# A minibinder for a phage tail tube protein

The target is a tail tube protein sequence from *Acuticoccus*: MATQKKVSFQQYYIALGDGATPTEAFTRPCALASRTFTLTGTPAEVNLLDCADESLPMWTSREISIMSGTVAGEGTLDADDLETWRDWMLSAEVKNARIILDLPVADGGGYYQGPFVLTTFENVSAKENGTVTFSLEMMSAGTITWTDAAS

The starting binder has 67 residues: SSNVSINRQIIPKIKGGKTTYELQMTLSIKEDDDDDDDDEEEEVKAFKMFPKMFEENMKLIAELEKQ

The two are predicted to dock like this:
């Protein structure tokens, strides 16, 4: 009968947006076996900019939530998923990405979302079964926010 | 079994004899083949707390730099 596993890493993944309007679709192009999500911030750097130019927009205020973020990960890639990552790297475009905990909001589900660029994508080796080991790194190109799951 | 960790590092930087601070926080999540129930509370809690902790620590170091 059905397994009763509660939370698993199958429900924690990264999805890429397709840029569509008015409703952007997010799809999971690969499975990552390890993920590191690093946020970096420095309030002095933003305060300097604010002090140097009074004409800056008011939304650049003193409360810097997130200056930058990086996602690094390693995994095994089905050959069908290679095209998605290669196309992103070759396009050099900024894409919306979601770092998703795919659970109901009652269980704390939700996602981080923000614009990212792919800075590293490497095929490391082929495994004996024809899959490819890869590593990647992407960097934020804007604000990262959290959204609770819809239900 | 290790599945989720949060690391926090405050890095002092010196510019012209003045100390500023950089906050780095890392949420590390590793695939775990342990499929029992020990992970859902910790993972979900860490996942949701991470941005809140980041904001709180950013405010703390901003206050320190005003000293």
């Amino acid at each position: 009968m059905a397994t009763q596993k509660k939370v698993s890493f199958q429900q924690y993944y990264i999805a890429l947006g397709d840029g569509a309007t008015p409703t952007e679709a997010f799809t999971r192009p690969c499975a990552l076996a390890s993920r590191t999500f690093t946020l970096t911030g420095t309030p002095a750097e933003v305060n300097l900019l604010d002090c140097a130019d009074e004409s800056l927009p008011m939304w650049t205020s003193r409360e810097i939530s997130i200056m930058s973020g990086t996602v690094a990960g390693e995994g095994t890639l089905d050959a069908d998923d290679l095209e998605t990552w290669r196309d992103w790297m070759l396009s050099a475009e900024v894409k919306n990405a979601r770092i998703i905990l795919d659970l109901p909001v009652a269980d704390g589900g939700g996602y981080y979302q923000g614009p990212f660029v792919l800075t590293t994508f490497e095929n490391v080796s082929a495994k004996e079964n024809g899959t490819v080991t890869f590593s990647l790194e992407m960097m934020s190109a804007g604000t990262i926010t959290w959204t609770d799951a819809a239900s | 079994s290790s599945n989720v960790s949060i690391n926090r590092q405050i890095i002092p930087k010196i510019k012209g004899g003045k100390t500023t601070y950089e906050l780095q926080m890392t949420l590390s999540i590793k695939e775990d083949d342990d499929d029992d129930d020990d992970d859902e509370e910790e993972e979900v809690k860490a996942f949701k707390m991470f941005p809140k902790m980041f904001e709180e620590n950013m405010k703390l170091i901003a206050e320190l730099e005003k000293q």

The site runs along an exposed strand of the target, from A33 to P43. The binder's second strand pairs with it through backbone hydrogen bonds, while the binder's helix lies alongside, covering target side chains such as Y12, F37, L39 and L101. All structures and binding outcomes here come from a model, not from measurement.

Each step makes substitutions in the parent sequence, meaning the best binder so far, and is judged against it.

## The helix face and the paired strand

Step 1 makes P51->K/F54->W, and the prediction is much better binding. Both positions lie in the helix. W54 keeps the phenylalanine's contacts with target L39 and T40, and its larger ring also reaches target G41 and M67. P51 touched target Y112, whereas K51 lies against target W146. Broader packing and the removal of a helix-distorting proline could each contribute. Both substitutions are carried forward.

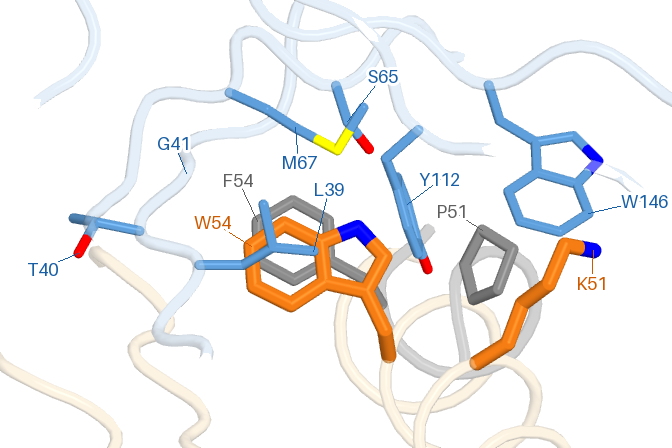
F54->W and P51->K near target L39, M67, Y112 and W146, with old side chains gray, new ones orange and target residues blue. Here and below, any dashes link polar atoms that lie close in one sampled model; the text goes by what most predictions agree on, which may be fewer bonds.

Following S28->P/K59->I in step 2, the target is predicted to be bound less well. Strand residue S28 hydrogen-bonds to target T36, which P28 only grazes. Proline lacks both the hydroxyl and a backbone NH, so it is a likely poor fit here. In the helix, position 59 loses only a faint contact with target E63. The pair is discarded.

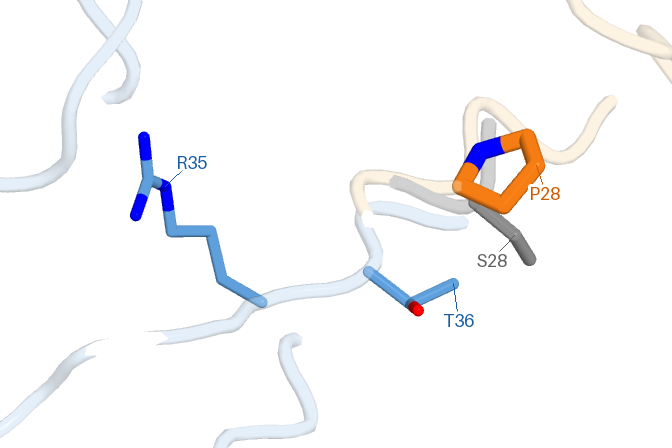
S28->P beside target R35 and T36.

In step 3, the computed effect of Q24->M/K48->E on binding is detrimental. M24 still rests on target T38 but cannot make the glutamine's hydrogen bond to target T40. In the helix, K48 lay against target L101 and bonded to the backbone of target D107. E48 hardly reaches either and brings a negative charge near that aspartate. Either loss could be responsible, and neither substitution is kept.

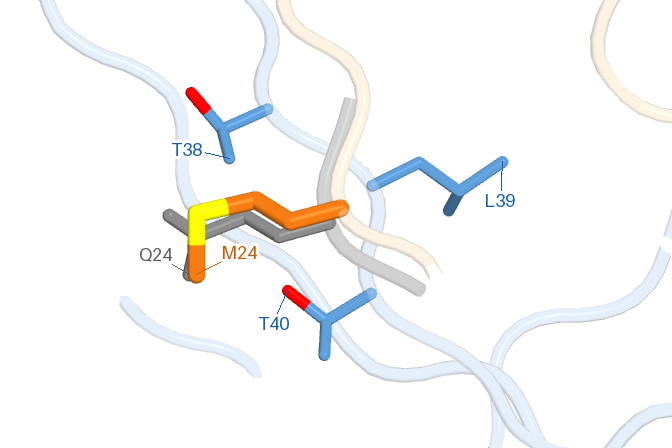
Q24->M beside target T38, L39 and T40.

For step 4, the model says I29->V/E43->D leaves the interface about as strong as before. Strand residue V29 retains the contact with target Y12 and the backbone bond to target R35, while helix residue D43 preserves the salt bridge to R35. Both shorter side chains appear to do the main work of the originals. The parent sequence stands.

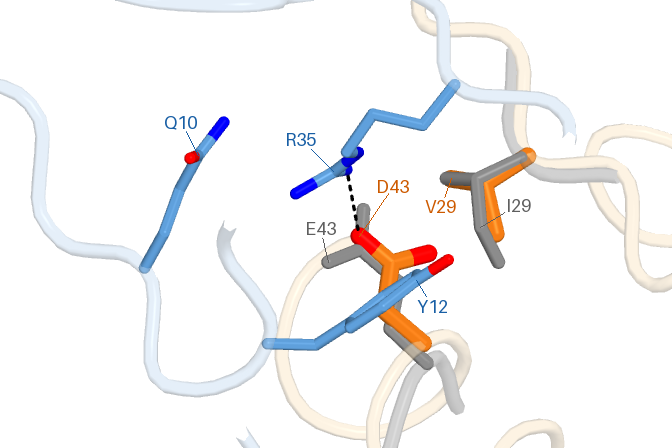
I29->V and E43->D near target Q10, Y12 and R35.

Taken as a pair, E43->H/F50->Y in step 5 appears binding-neutral in the model. H43 gives up the salt bridge to target R35. In the helix, Y50 covers target F37 and L39 as phenylalanine did and adds hydrogen bonding to their backbone. The gain may offset the loss, or both may be small. Neither substitution is adopted.

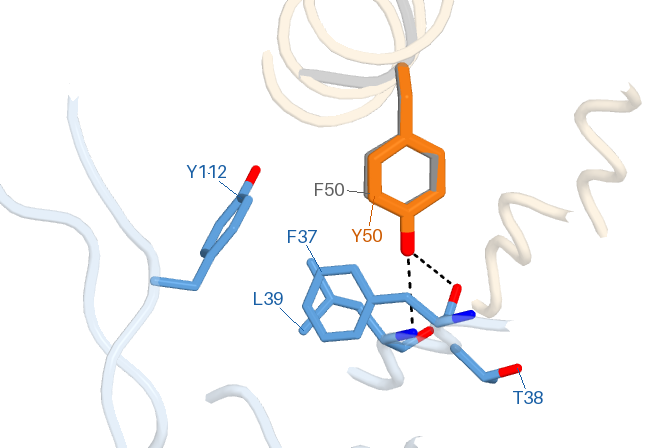
F50->Y near target F37, T38 and L39.

Carrying L27->A/E31->M/M58->S/I61->V, the binder of step 6 is predicted to interact far more weakly than the parent sequence. The model cannot place it reliably, so only the old contacts are informative. In the strand, L27 touched target Y12 and E31 touched target A33. In the helix, M58 and I61 covered the region around target P43. Shrinking three hydrophobic side chains at once plausibly removes too much packing, and the set is dropped.

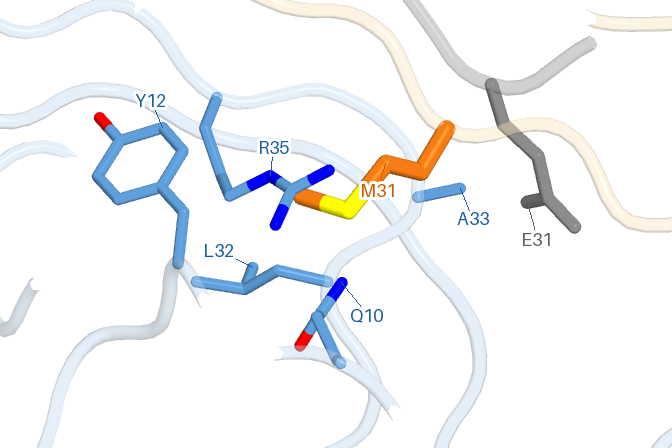
E31->M near target Q10, A33 and R35, with the variant laid onto the parent sequence's pose.

Step 7 makes F50->S/A62->V, and the prediction is much worse binding, again without a dependable bound structure. Serine cannot replace the ring that covered target F37 and L39. Valine is bulkier and less suited to a helix than the alanine resting on target P43. Either could account for the result, and both are discarded.

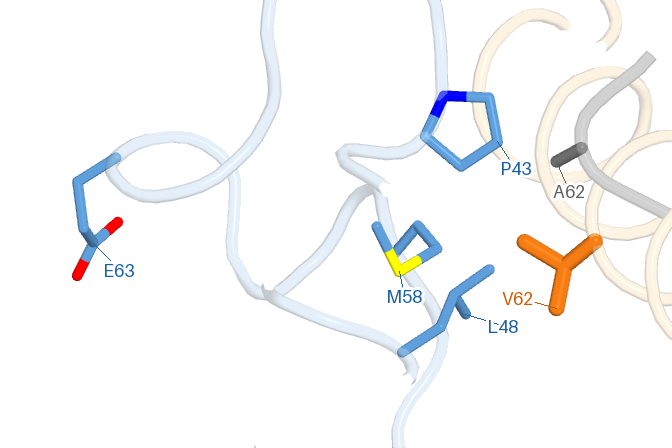
A62->V near target P43, L48, M58 and E63.

## The start of the helix and its surroundings

Following I29->V/E40->L in step 8, the target is predicted to be bound better. V29 makes the same contacts as isoleucine. At the start of the helix, E40 only brushed target F9, whereas L40 settles against target K6, F9 and Q10. Because the pair containing V29 was neutral in step 4, leucine on the aromatic ring is the likelier source of the gain. Both substitutions join the parent sequence.

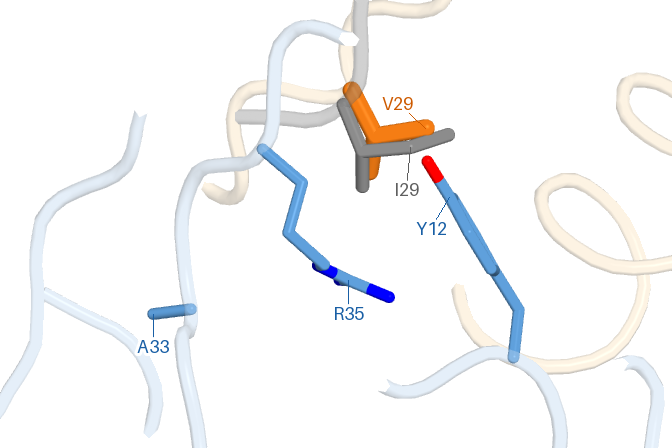
I29->V beside target Y12, A33 and R35.

In step 9, the computed effect of V29->I/D34->L/L40->Y/E43->D is strongly detrimental. I29 keeps its backbone bond, D43 keeps the salt bridge, and loop residue L34 finds no lasting partner. Y40 still touches target F9 and bonds to its backbone, but trades target K6 and Q10 for Q11. The larger, more polar ring may fit less well than leucine, though the contacts do not explain so large a loss. The set is rejected.

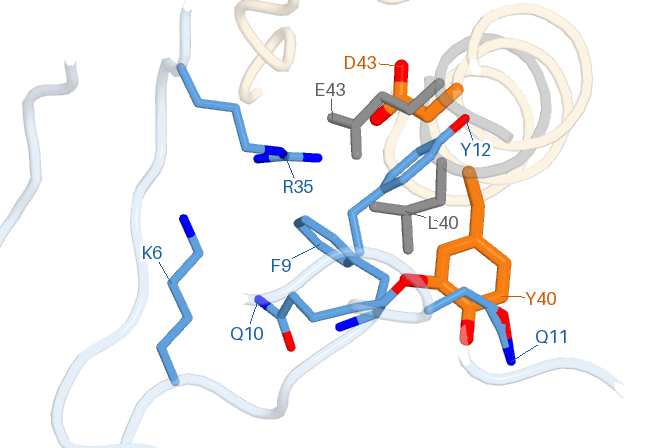
L40->Y and E43->D near target K6, F9, Q10, Q11 and R35.

For step 10, the model says K13->F/L60->Y leaves binding about the same. Position 13 in the first strand and position 60 in the helix have no persistent target contact before or after, so the new rings presumably have nothing to engage. The parent sequence is retained.

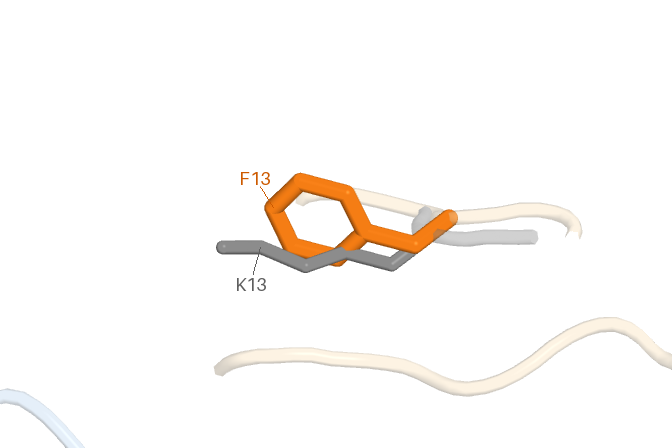
K13->F, with no target residue close enough to be drawn.

Taken together, L23->V/L27->F/E31->Q/D34->L in step 11 appears to disfavor binding in the model. V23 and F27 preserve the strand pairing, F27 still touches target Y12, and L34 reaches target A33. Q31 hydrogen-bonds to target Q10 and R35 but, being uncharged, loses the salt bridge that E31 makes with R35 in the parent sequence. That loss is one possible cause, and none of the four is kept.

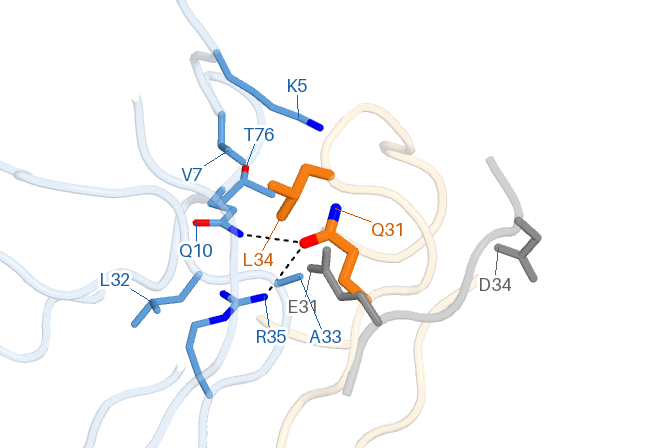
E31->Q and D34->L near target Q10, A33 and R35.

## The middle of the helix and its neighbors

Carrying K30->R/D35->V/D39->E/K48->L, the binder of step 12 is predicted to form a stronger interaction than the parent sequence. Strand residue R30 and loop residue V35 make only glancing contacts, and E39 loses the aspartate's salt bridge to target K6. L48 gives up the bond to the backbone of target D107 but lies against target L101 and G108. A nonpolar side chain plausibly suits this patch, although its contribution is not isolated. All four substitutions are carried forward.

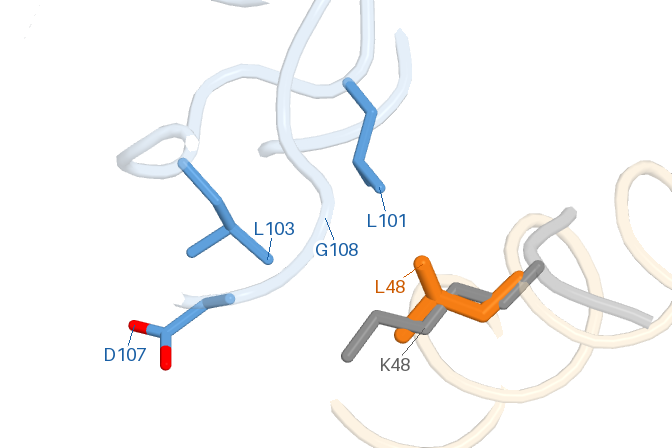
K48->L near target L101, L103, D107 and G108.

Step 13 makes L48->V/I61->L, and the prediction is little change in binding. L61 rests on target P43 as isoleucine did. The shorter V48 only skims target L101, while binder F47 gains a contact with target I99. Close packing by leucine at position 48 may therefore be dispensable, or its loss may be compensated. The parent sequence stands.

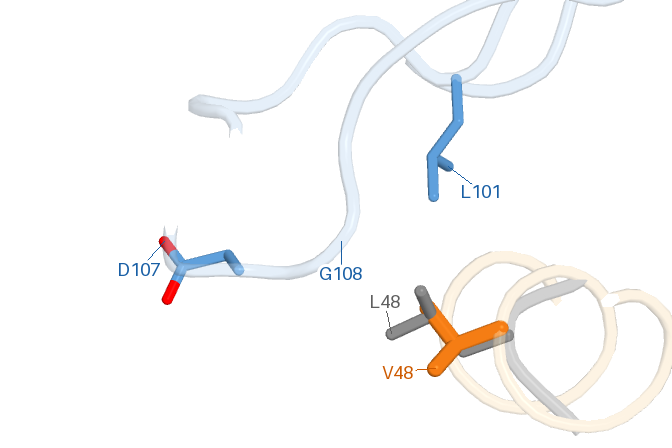
L48->V near target L101, D107 and G108.

Following L27->M/E31->Y/F47->Y/A62->K in step 14, the target is predicted to be bound far less well, and no reliable complex emerges. F47 sat among target Y12, L101, Y112 and W146, a largely nonpolar pocket where an added hydroxyl may be costly. However, Y31 also removes a charge that paired with target R35, M27 alters the side chain on target Y12, and K62 puts a long side chain where alanine met target P43. The causes cannot be separated, and the set is dropped.

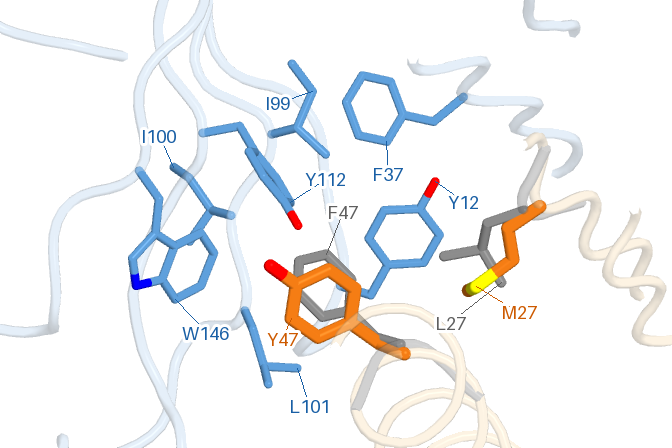
F47->Y and L27->M near target Y12, F37, L101, Y112 and W146, with the variant laid onto the parent sequence's pose.

## The flanks of the interface

In step 15, the computed effect of E43->L/E65->G is detrimental. L43 exchanges the salt bridge to target R35 for packing against target F9 and Y12. G65 loses contact with target P43 and may loosen the end of the helix. Hydrogen bonds from binder S28 to target T36 and from binder E31 to target Q10 also disappear. Since step 5 tolerated losing the same salt bridge, these other changes may matter more. The pair is discarded.

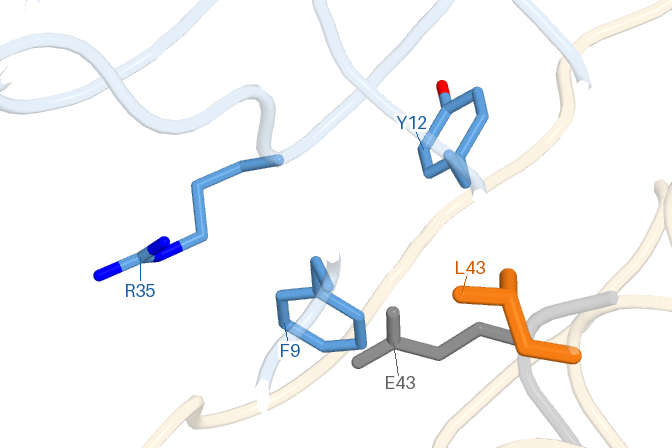
E43->L near target F9, Y12 and R35.

For step 16, the model says L23->T/L27->S/V35->Y/K51->M greatly weakens the interface, and it finds no trustworthy placement for the binder. L23 paired through its backbone with target G41, V35 grazed target K6, and K51 lay on target W146. Serine in place of the leucine against target Y12 is a plausible cause, echoing alanine in step 6, but position 27 is never changed alone. The set is rejected.

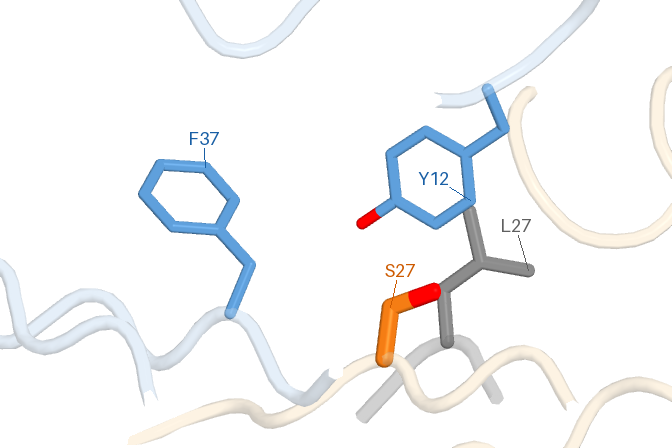
L27->S beside target Y12 and F37.

Taken as a pair, L40->A/E65->R in step 17 appears to disfavor binding in the model. R65 keeps the contact with target P43 and adds a hydrogen bond to its backbone. A40, however, is too short to reach target F9 and Q10. This lost packing is the likelier cause, consistent with step 8. Neither substitution is kept.

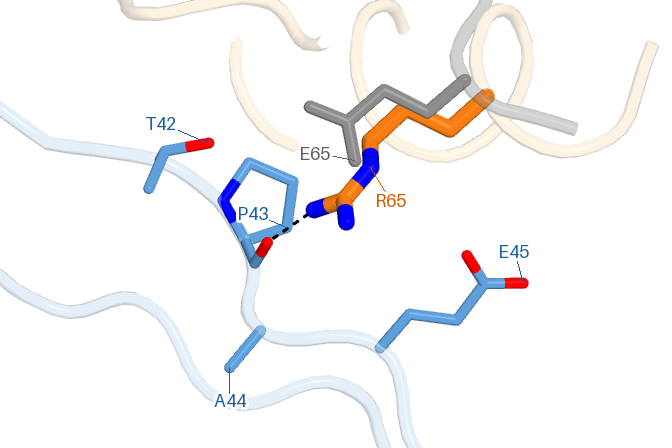
E65->R near target T42, P43, A44 and E45.

## What the target asks of a binder

The best design overall comes from step 12 and combines the substitutions of steps 1, 8 and 12. It has a confidently modelled interface and is predicted to bind far better than the starting binder.

Its sequence is: SSNVSINRQIIPKIKGGKTTYELQMTLSVREDDDVDDDELEEEVKAFLMFKKMWEENMKLIAELEKQ

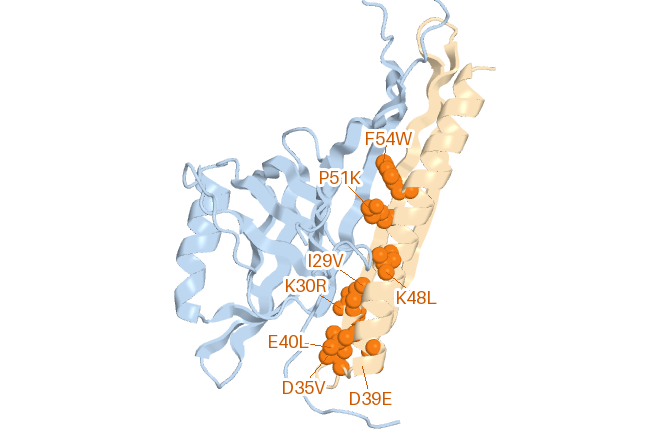
The whole final complex, with the target pale blue, the binder pale orange and side chains that differ from the start as orange spheres.

The predictions favor a binder strand that pairs with target A33 to G41 through the backbone of positions 23, 25, 27, 29 and 31. Polar Q24, T26 and S28 complement the target's row of threonines, T40, T38 and T36. Aliphatic side chains at 27 and 29 cover target Y12, with leucine retained at 27, and E31 supplies a charge for target R35.

On the helix, they favor leucine at 40 against target F9, phenylalanine at 47 in the pocket by target Y12 and W146, and leucine or valine at 48 near target L101. Phenylalanine or tyrosine at 50 and tryptophan at 54 cover the surface around target L39, with lysine in place of proline at 51. M58, isoleucine or leucine at 61, and a small A62 enclose target P43.

Because substitutions are always tested in groups, the cautions are inferences. The predictions argue against proline in the paired strand, giving up its polar contacts, shrinking the side chains at 27, 40, 50 and 58, and crowding positions 40, 47 and 62. Aromatic rings added away from the target bring no predicted benefit.